The target is a DUF1858 domain-containing protein from Bacillota.

Target sequence: MAKLLDLNLTILELTTTYPELVSVLKDLGFEKITDPRIIQTAGRIMTIPKGCRIRKISMETVKQTCIDHGFTIIEEG

Starting antibody Fv, numbered sequentially along each chain: VH: EVQLQESGPGLVKPSQSLSLTCTVTGYSITGRSLWNWLRQLPGNKLEWMGYINYEGDISYNPSLKRRISITRDTSKNQFFLQLNSVTTEDTATYYCARRDLLKPTGLDYWGQGTSVTVSS VL: DIQMTQTTSSLSASLGDRVTISCRASQDISGVLNWYQQKPDGTVKLLIYYANNLHSGVPSRFSGSGSGTDYSLTISNLDQDDIATYFCQQIQKRPSTFGGGTKLEIK

Co-folded model of the target and the binder:
Amino acid sequence: MAKLLDLNLTILELTTTYPELVSVLKDLGFEKITDPRIIQTAGRIMTIPKGCRIRKISMETVKQTCIDHGFTIIEEG
Amino acid sequence: EVQLQESGPGLVKPSQSLSLTCTVTGYSITGRSLWNWLRQLPGNKLEWMGYINYEGDISYNPSLKRRISITRDTSKNQFFLQLNSVTTEDTATYYCARRDLLKPTGLDYWGQGTSVTVSS
Amino acid sequence: DIQMTQTTSSLSASLGDRVTISCRASQDISGVLNWYQQKPDGTVKLLIYYANNLHSGVPSRFSGSGSGTDYSLTISNLDQDDIATYFCQQIQKRPSTFGGGTKLEIK
């Protein structure tokens, strides 16, 4: 029904469910995400919040951009 | 079957620290889950306090961030709550609860709850 | 914080009745809402997740509905075992927040 972006899931899990998320995250500064080898390795343990901390990307900008692409954010468990 | 059980002192004096243990059986706390603490204040006021995840990362309710610490011991399959500088307003029933990340839903397993009174 | 409001704090009904418990969010939560049952002894169980999905092992006479800011839990064919307090919870925005609960009694 809704596209659920659960921030507790890994980048691999989210991009497997929503392949269109790859280009969205690339444009936000996750530049290596288009390499399937990176997704299949680092993407198994990386989450969007962790990636934002490491790459110093604004979490608020990422959330808003994903909302603009039709995602519903789940921040807490 | 996953089971959670809270334990700890039922009476704490003001200005001291509240310390609770959640013992988990039937599932490893390093499995893909969030391990939450919650409390129920007088008047049925349920409050999410925070969690520790399967890697040891934490998330706290901003209202408690200066007083709360959540830690774990993976060898005992336990996670812990510490709430510092307590007042009578911290009198509540405390719960630990799990959110599965393999098939995410809500808080699918809860402990039975433990009553803590903060009183002189 | 997103405030969750359950305006009915107590509800009395008869066995076999159909009851509806309401929950309102202070802003759009896009269906990211769960329902819990707390029995009189304090035990808590998940009933419904993401507004309308029935949790495994929960009887089908429980159902959830709603969108935006307005949500409901419906219990059909009310049974003695349904005596409990029912809470809604949003998990869209940190911190996760709960409604004040609705206590269901059988008259």
């Amino acid at each position: 029904m809704a596209k659920l972006l659960d921030l507790n899931l890994t980048i691999l899990e989210l991009t497997t469910t929503y392949p269109e998320l790859v280009s969205v995250l690339k444009d936000l500064g996750f530049e290596k995400i288009t390499d399937p080898r990176i997704i299949q390795t680092a993407g198994r343990i990386m989450t969007i919040p962790k990636g934002c901390r490491i790459r110093k990307i604004s979490m608020e900008t990422v959330k808003q951009t994903c909302i603009d692409h039709g995602f519903t954010i789940i921040e807490e468990g | 079957e996953v089971q959670l059980q809270e334990s700890g002192p039922g009476l704490v004096k003001p200005s001291q620290s509240l310390s609770l243990t959640c013992t988990v059986t039937g599932y490893s706390i390093t499995g893909r889950s969030l391990w939450n603490w919650l409390r129920q204040l007088p008047g049925n006021k349920l409050e999410w306090m925070g969690y520790i995840n399967y890697e040891g990362d934490i998330s706290y309710n901003p209202s408690l961030k200066r007083r709360i610490s959540i830690t774990r011991d993976t060898s005992k399959n336990q996670f812990f709550l510490q709430l510092n500088s307590v007042t009578t307003e911290d009198t509540a029933t405390y719960y630990c609860a799990r959110r599965d990340l393999l098939k995410p839903t809500g808080l699918d397993y809860w402990g039975q709850g433990t009553s803590v009174t903060v009183s002189s | 914080d997103i405030q969750m409001t359950q305006t009915t704090s107590s509800l009395s009904a008869s066995l076999g009745d159909r009851v509806t418990i309401s929950c309102r969010a202070s802003q759009d939560i896009s269906g990211v809402l769960n329902w819990y049952q707390q029995k009189p002894d304090g035990t808590v169980k998940l009933l419904i997740y993401y507004a309308n999905n029935l949790h495994s092992g929960v009887p089908s006479r429980f159902s959830g509905s709603g969108s935006g800011t307005d949500y409901s839990l419906t219990i059909s064919n009310l049974d003695q075992d349904d005596i409990a307090t029912y809470f809604c919870q949003q998990i869209q925005k940190r911190p996760s927040t709960f409604g004040g609960g609705t206590k269901l009694e059988i008259k």

All structures and binding outcomes here come from calculation, and none has been tested by experiment.

## Variant 1: VH E55D + VL Q92H

This pair is predicted to bind better than the starting design. VL Gln92, in CDR-L3, forms a backbone-to-backbone hydrogen bond with target Glu75. Histidine keeps it, and also packs against target Ile73 and hydrogen-bonds to that residue's backbone. In CDR-H2, the shorter VH Asp55 gives up the salt bridge from Glu55 to target Lys50, so the histidine is the likelier source of the gain. The variant becomes the baseline.

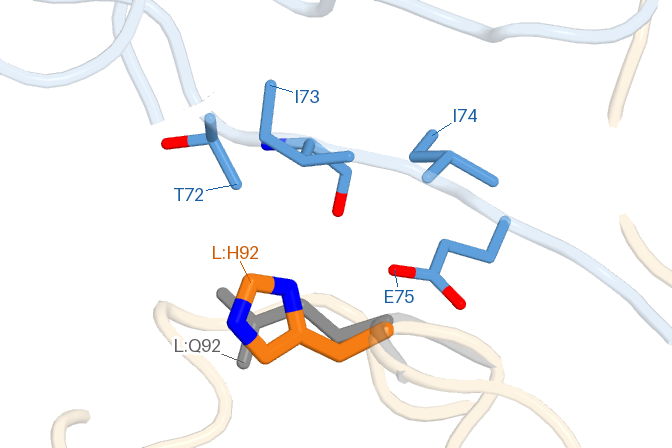
VL Q92H beside target Thr72 to Glu75, with the old side chain gray, the new one orange and target residues blue. Here and below, any dashes link polar atoms that lie close in one sampled model; the text goes by what most predictions agree on, which may be fewer bonds.

## Variant 2: VH Y51V + VL A51S + VL K93L

Predicted affinity increases. VL Lys93 packs against target Glu75, whereas leucine only grazes Lys63, Ile73 and Glu75. Removing a positive charge near target Lys63 may help. VH Val51 loses the tyrosine's hydrogen bond to target Asn8 and its contact with Gly77, while VH Asp57 switches its salt bridge from target Lys50 to Arg53. VL residue 51 makes no lasting contact in either form. The contacts do not clearly explain the gain, but all three substitutions enter the baseline.

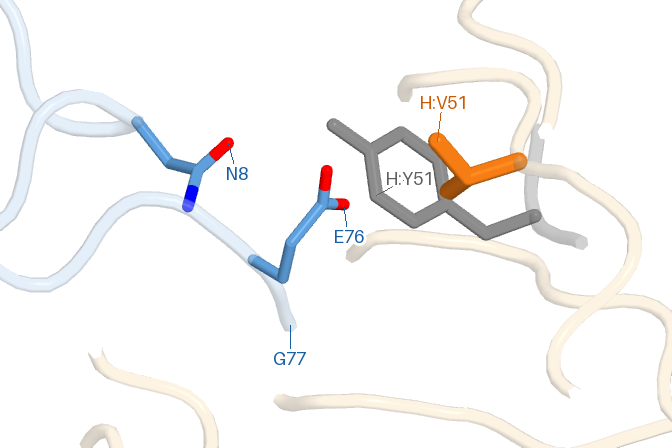
VH Y51V with target Asn8, Glu76 and Gly77.

## Variant 3: VH G106H + VL I91A

The calculation disfavors this combination. VL Ala91 keeps the isoleucine's backbone hydrogen bonds to target Glu75 and Glu76 but no longer reaches Ile74. In CDR-H3, VH His106 packs against target Glu76, where glycine had no steady contact. The lost hydrophobic packing or the added bulk could be responsible. The baseline is unchanged.

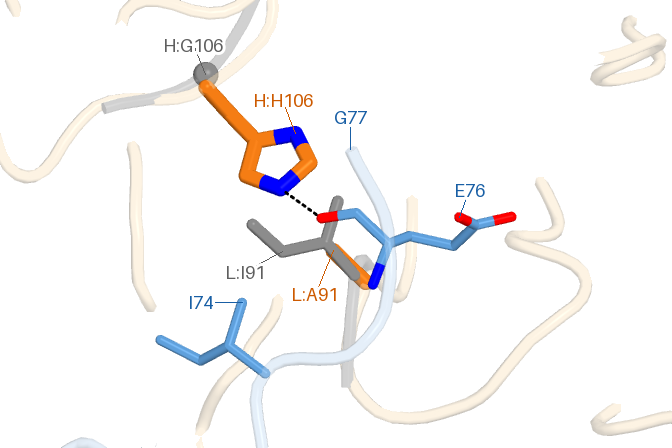
VL I91A and VH G106H with target Ile74, Glu76 and Gly77.

## Variant 4: VH L107M + VL I91A

Predicted binding is about the same. VL Ala91 again loses target Ile74, while VL Leu93 now packs against target Ile73. VH Met107, like the leucine before it, barely reaches target Gly77. Alanine thus appears tolerable, which points to VH His106 as the problem in variant 3. Neither substitution is retained.

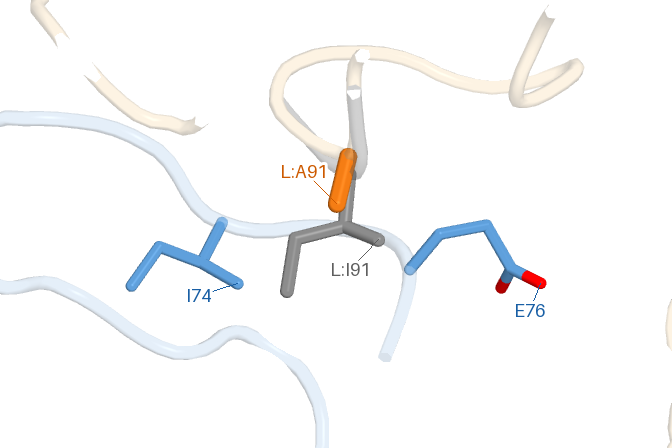
VL I91A with target Ile74 and Glu76.

## Variant 5: VH R99Q + VL S30F

Predicted binding is weaker. VH Arg99, in CDR-H3, forms a salt bridge with target Asp6 and touches Gly77. Neutral glutamine loses both and rests against target Glu76 instead. In CDR-L1, VL Phe30 packs on target Thr72 just as serine does. The missing charge pair is the likely cost, and the baseline stands.

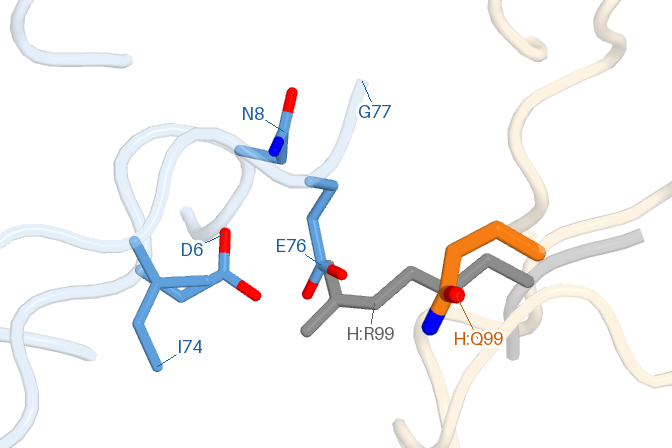
VH R99Q with target Asp6, Asn8, Ile74, Glu76 and Gly77.

## Variant 6: VL H55Q + VL I91A

This variant is favored by the calculation. VL residue 55, in CDR-L2, has no steady target contact before or after. VL Ala91 loses its packing on target Ile74 and its backbone bond to Glu76, but still bonds to Glu75 and packs against Glu76.

Nearby, VH Leu34 and Asn36 now touch target Gly77, and VH Arg99 hydrogen-bonds to the Glu76 backbone. The smaller side chain may let the target's C-terminus settle against VH. However, I91A gives no predicted gain in variants 3 and 4, so it cannot take the credit alone. Both substitutions join the baseline.

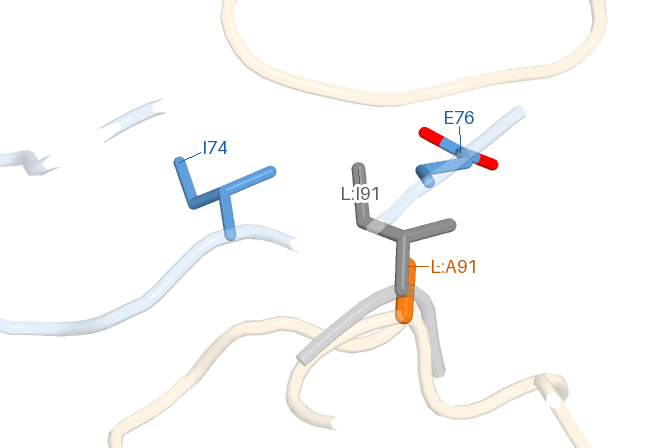
VL I91A with target Ile74 and Glu76.

## Variant 7: VH V51Y + VL H92R

Predicted affinity decreases sharply. VL Arg92 keeps the backbone bond to target Glu75 but loses the histidine's packing and hydrogen bond at Ile73. Restoring VH Tyr51 recovers the hydrogen bond to target Asn8, yet VH residues 34, 36 and 51 all lose contact with Gly77. Either loss could matter, and the baseline is kept.

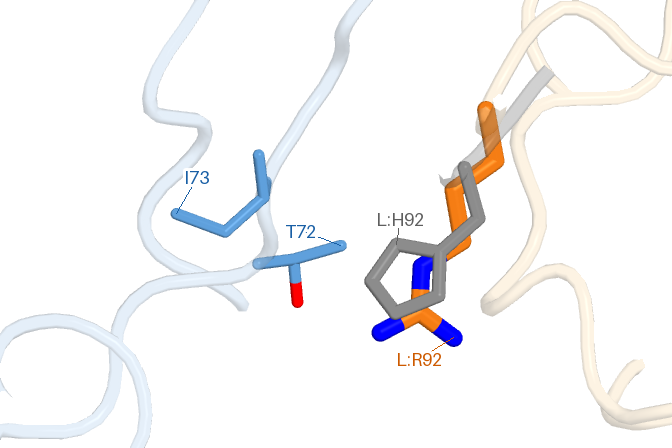
VL H92R with target Thr72 and Ile73.

## Variant 8: VH R99L + VL A91L

The pair is predicted to bind much worse. VH Leu99 still packs against target Glu76 but can form neither the arginine's salt bridge to Asp6 nor its hydrogen bond to the Glu76 backbone. VL Leu91 regains a backbone bond to target Glu76, while several VH contacts with Gly77 disappear. As in variant 5, removing the charge opposite target Asp6 seems costly. Both substitutions are dropped.

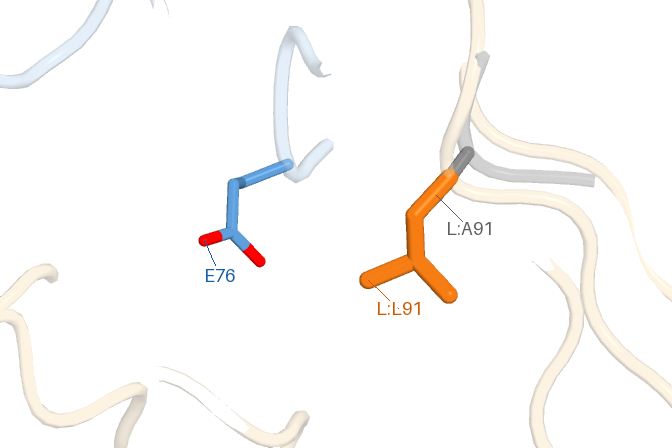
VL A91L with target Glu76.

## Variant 9: VH R32D + VH G106L + VL L93H

The calculation strongly disfavors these substitutions. It finds no reliable binding arrangement, so only the old contacts offer clues. VH Arg32, in CDR-H1, forms a salt bridge with target Glu13, which aspartate would be expected to repel. In the current baseline, VH Gly106 makes a backbone hydrogen bond to target Glu76, and VL Leu93 packs on target Ile73. Any of the three changes could be disruptive, and none is kept.

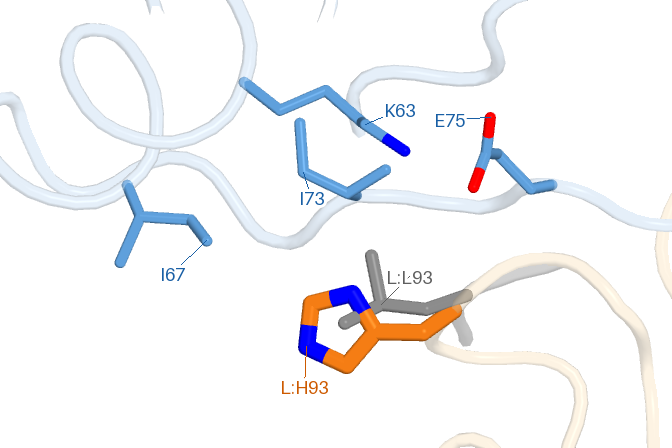
VL L93H, laid onto the baseline's pose, with target Lys63, Ile67, Ile73 and Glu75.

## Variant 10: VH L34W + VH N36P

Predicted binding is far weaker. Both original CDR-H1 residues touch target Gly77, and neither replacement does. VH Trp34 keeps the leucine's packing on target Asn8 and adds a hydrogen bond to it, but VH Arg99 and VL Asn34 lose their hydrogen bonds to target Glu76. A bulky ring and a backbone-restricting proline may together distort the site holding the C-terminus. The baseline stays.

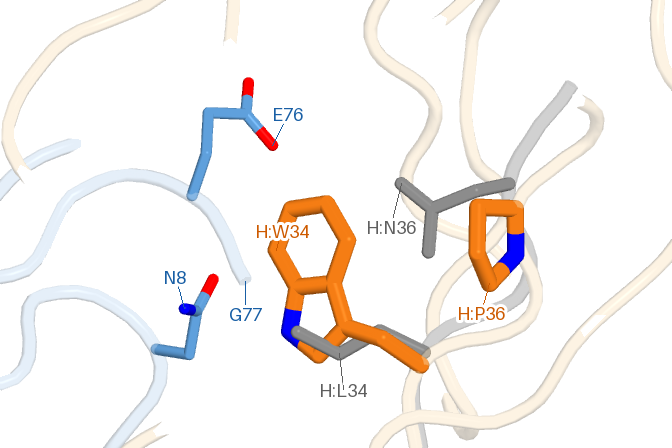
VH L34W and VH N36P with target Asn8, Glu76 and Gly77.

## Variant 11: VH L101Y + VL Y50E + VL A91S

Predicted affinity falls steeply. VL Tyr50, in CDR-L2, packs against target Leu4, a hydrophobic surface that the charged glutamate hardly touches. VH Tyr101 trades the leucine's contact with target Asn8 for packing on Leu9 and Glu13 and hydrogen bonds to Glu13 and the Thr10 backbone. VL Ser91 adds hydrogen bonds to target Glu76. These additions apparently do not offset the loss of Leu4 packing and the rearrangement around Gly77. The variant is set aside.

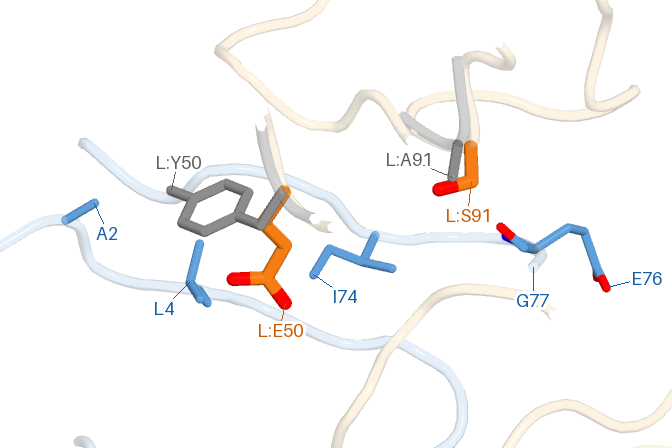
VL A91S and VL Y50E with target Ala2, Leu4, Ile74, Glu76 and Gly77.

## Variant 12: VH D55K + VL L93R

This design is predicted to bind worse. VL Arg93 replaces the leucine's packing on target Ile73 with a positive charge close to target Lys63. In the baseline, VH Asp55 now forms a salt bridge with target Lys50. Lysine instead hydrogen-bonds to the backbone of target Arg44 and Ile45, while VH Asp57 takes over the bridge. Both substitutions bring positive charge toward basic target residues, a plausible penalty, and neither is carried forward.

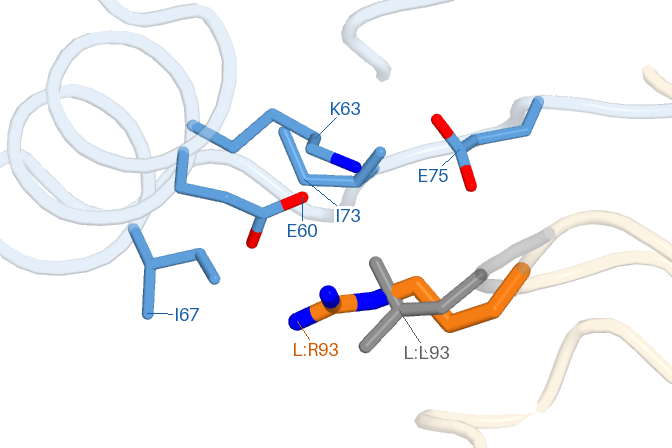
VL L93R with target Glu60, Lys63, Ile67, Ile73 and Glu75.

## Variant 13: VH P104L + VL H92F

The pair is heavily disfavored by the calculation. VL Phe92 packs against target Thr72 and Ile73, but the histidine's hydrogen bonds to the Ile73 and Glu75 backbone are gone. VH Pro104 only skims target Leu4, Asp6 and Ile74. Leucine there reaches Leu9, while VH Arg99 and Gly106 lose their bonds to target Glu76. Proline may help shape CDR-H3, and a nonpolar ring seems a poor substitute for histidine. The baseline remains.

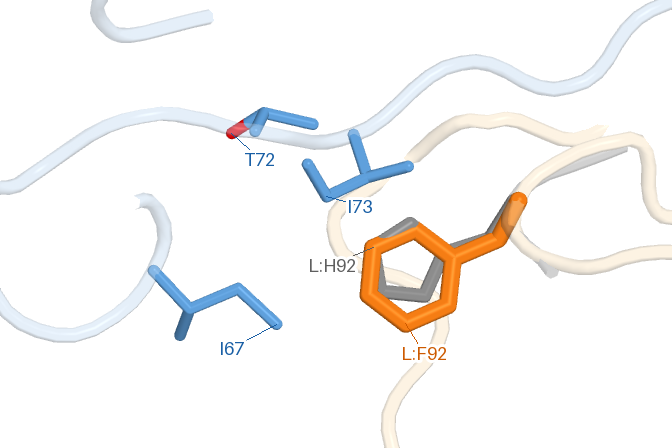
VL H92F with target Ile67, Thr72 and Ile73.

## Variant 14: VH L101H + VL R94Y

Predicted binding weakens greatly. VL Tyr94 keeps the arginine's contacts with target Glu75 and packs on Glu76, but loses the hydrogen bond to the Gly77 backbone. It also removes a positive charge beside the acidic C-terminus. VH His101 leaves target Asn8 for Leu9 and Glu13, much as tyrosine does in variant 11. The whole binding arrangement shifts, making blame hard to assign. Neither substitution is adopted.

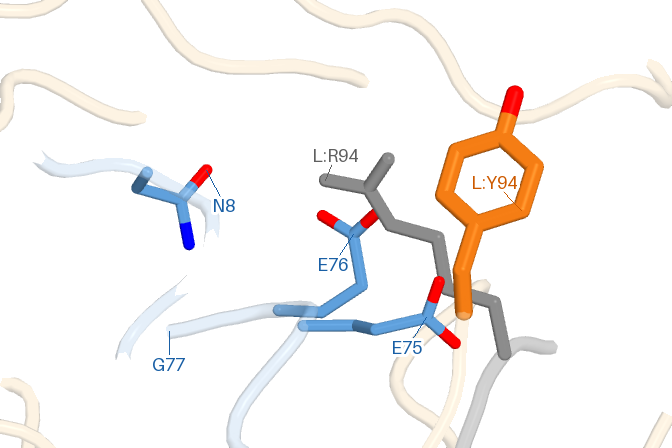
VL R94Y with target Asn8, Glu75, Glu76 and Gly77.

## Variant 15: VH G106I + VL H92S

Predicted affinity decreases markedly. VL Ser92 preserves the histidine's hydrogen bonds to target Ile73 and Glu75 but lacks its packing on Ile73. VH Ile106 loses the glycine's backbone bond to target Glu76 and scarcely touches that residue. Every replacement tried for this glycine accompanies weaker predicted binding, suggesting little room for a large side chain. The baseline is unchanged.

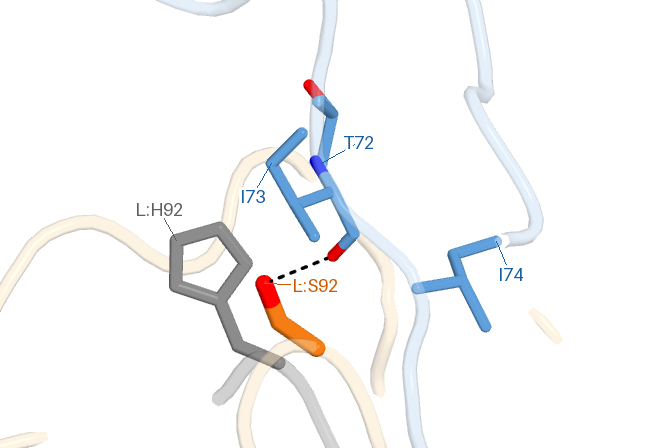
VL H92S with target Thr72, Ile73 and Ile74.

## The resulting design

Variant 6 is the best overall, with a confidently modelled interface and far stronger predicted binding than the start. It carries VH Y51V + E55D and VL A51S + H55Q + I91A + Q92H + K93L.

Final sequence: VH: EVQLQESGPGLVKPSQSLSLTCTVTGYSITGRSLWNWLRQLPGNKLEWMGVINYDGDISYNPSLKRRISITRDTSKNQFFLQLNSVTTEDTATYYCARRDLLKPTGLDYWGQGTSVTVSS VL: DIQMTQTTSSLSASLGDRVTISCRASQDISGVLNWYQQKPDGTVKLLIYYSNNLQSGVPSRFSGSGSGTDYSLTISNLDQDDIATYFCQQAHLRPSTFGGGTKLEIK

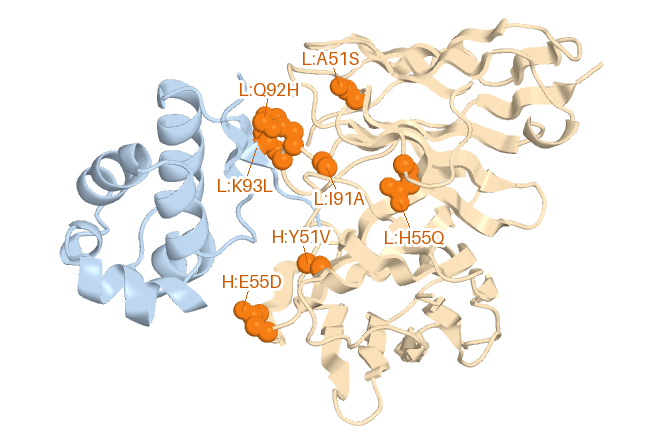
The final complex, with the target pale blue, the binder pale orange and side chains that differ from the start as orange spheres.

## What the predictions favor

No substitution is tested alone, so these preferences are inferences. The interface centers on the target's C-terminal strand and tail, Thr72 to Gly77. Along it, the predictions favor histidine at VL 92, which both packs and hydrogen-bonds, with hydrophobic VL Leu93 against target Ile73 and basic VL Arg94 by the acidic tail. Compact VL Ala91, VH Val51 and VH Gly106 appear to leave room for that tail, while VL Asn34 and Gln89 hydrogen-bond to target Glu76, and VH Leu34 and Asn36 touch Gly77.

Around this core, the predictions favor complementary charges: VH Arg99 for target Asp6, VH Arg32 for Glu13, and VH Asp55 and Asp57 for Lys50 and Arg53. VL Tyr50 covers target Leu4, and VH Leu101 rests on Asn8.

The changes to avoid are removing the charge at VH 99, placing positive groups near target Lys50 or Lys63, adding bulk at VH 106, and disturbing the residues that hold the tail. New contacts elsewhere do not appear to compensate for a loosened hold on the target's C-terminus.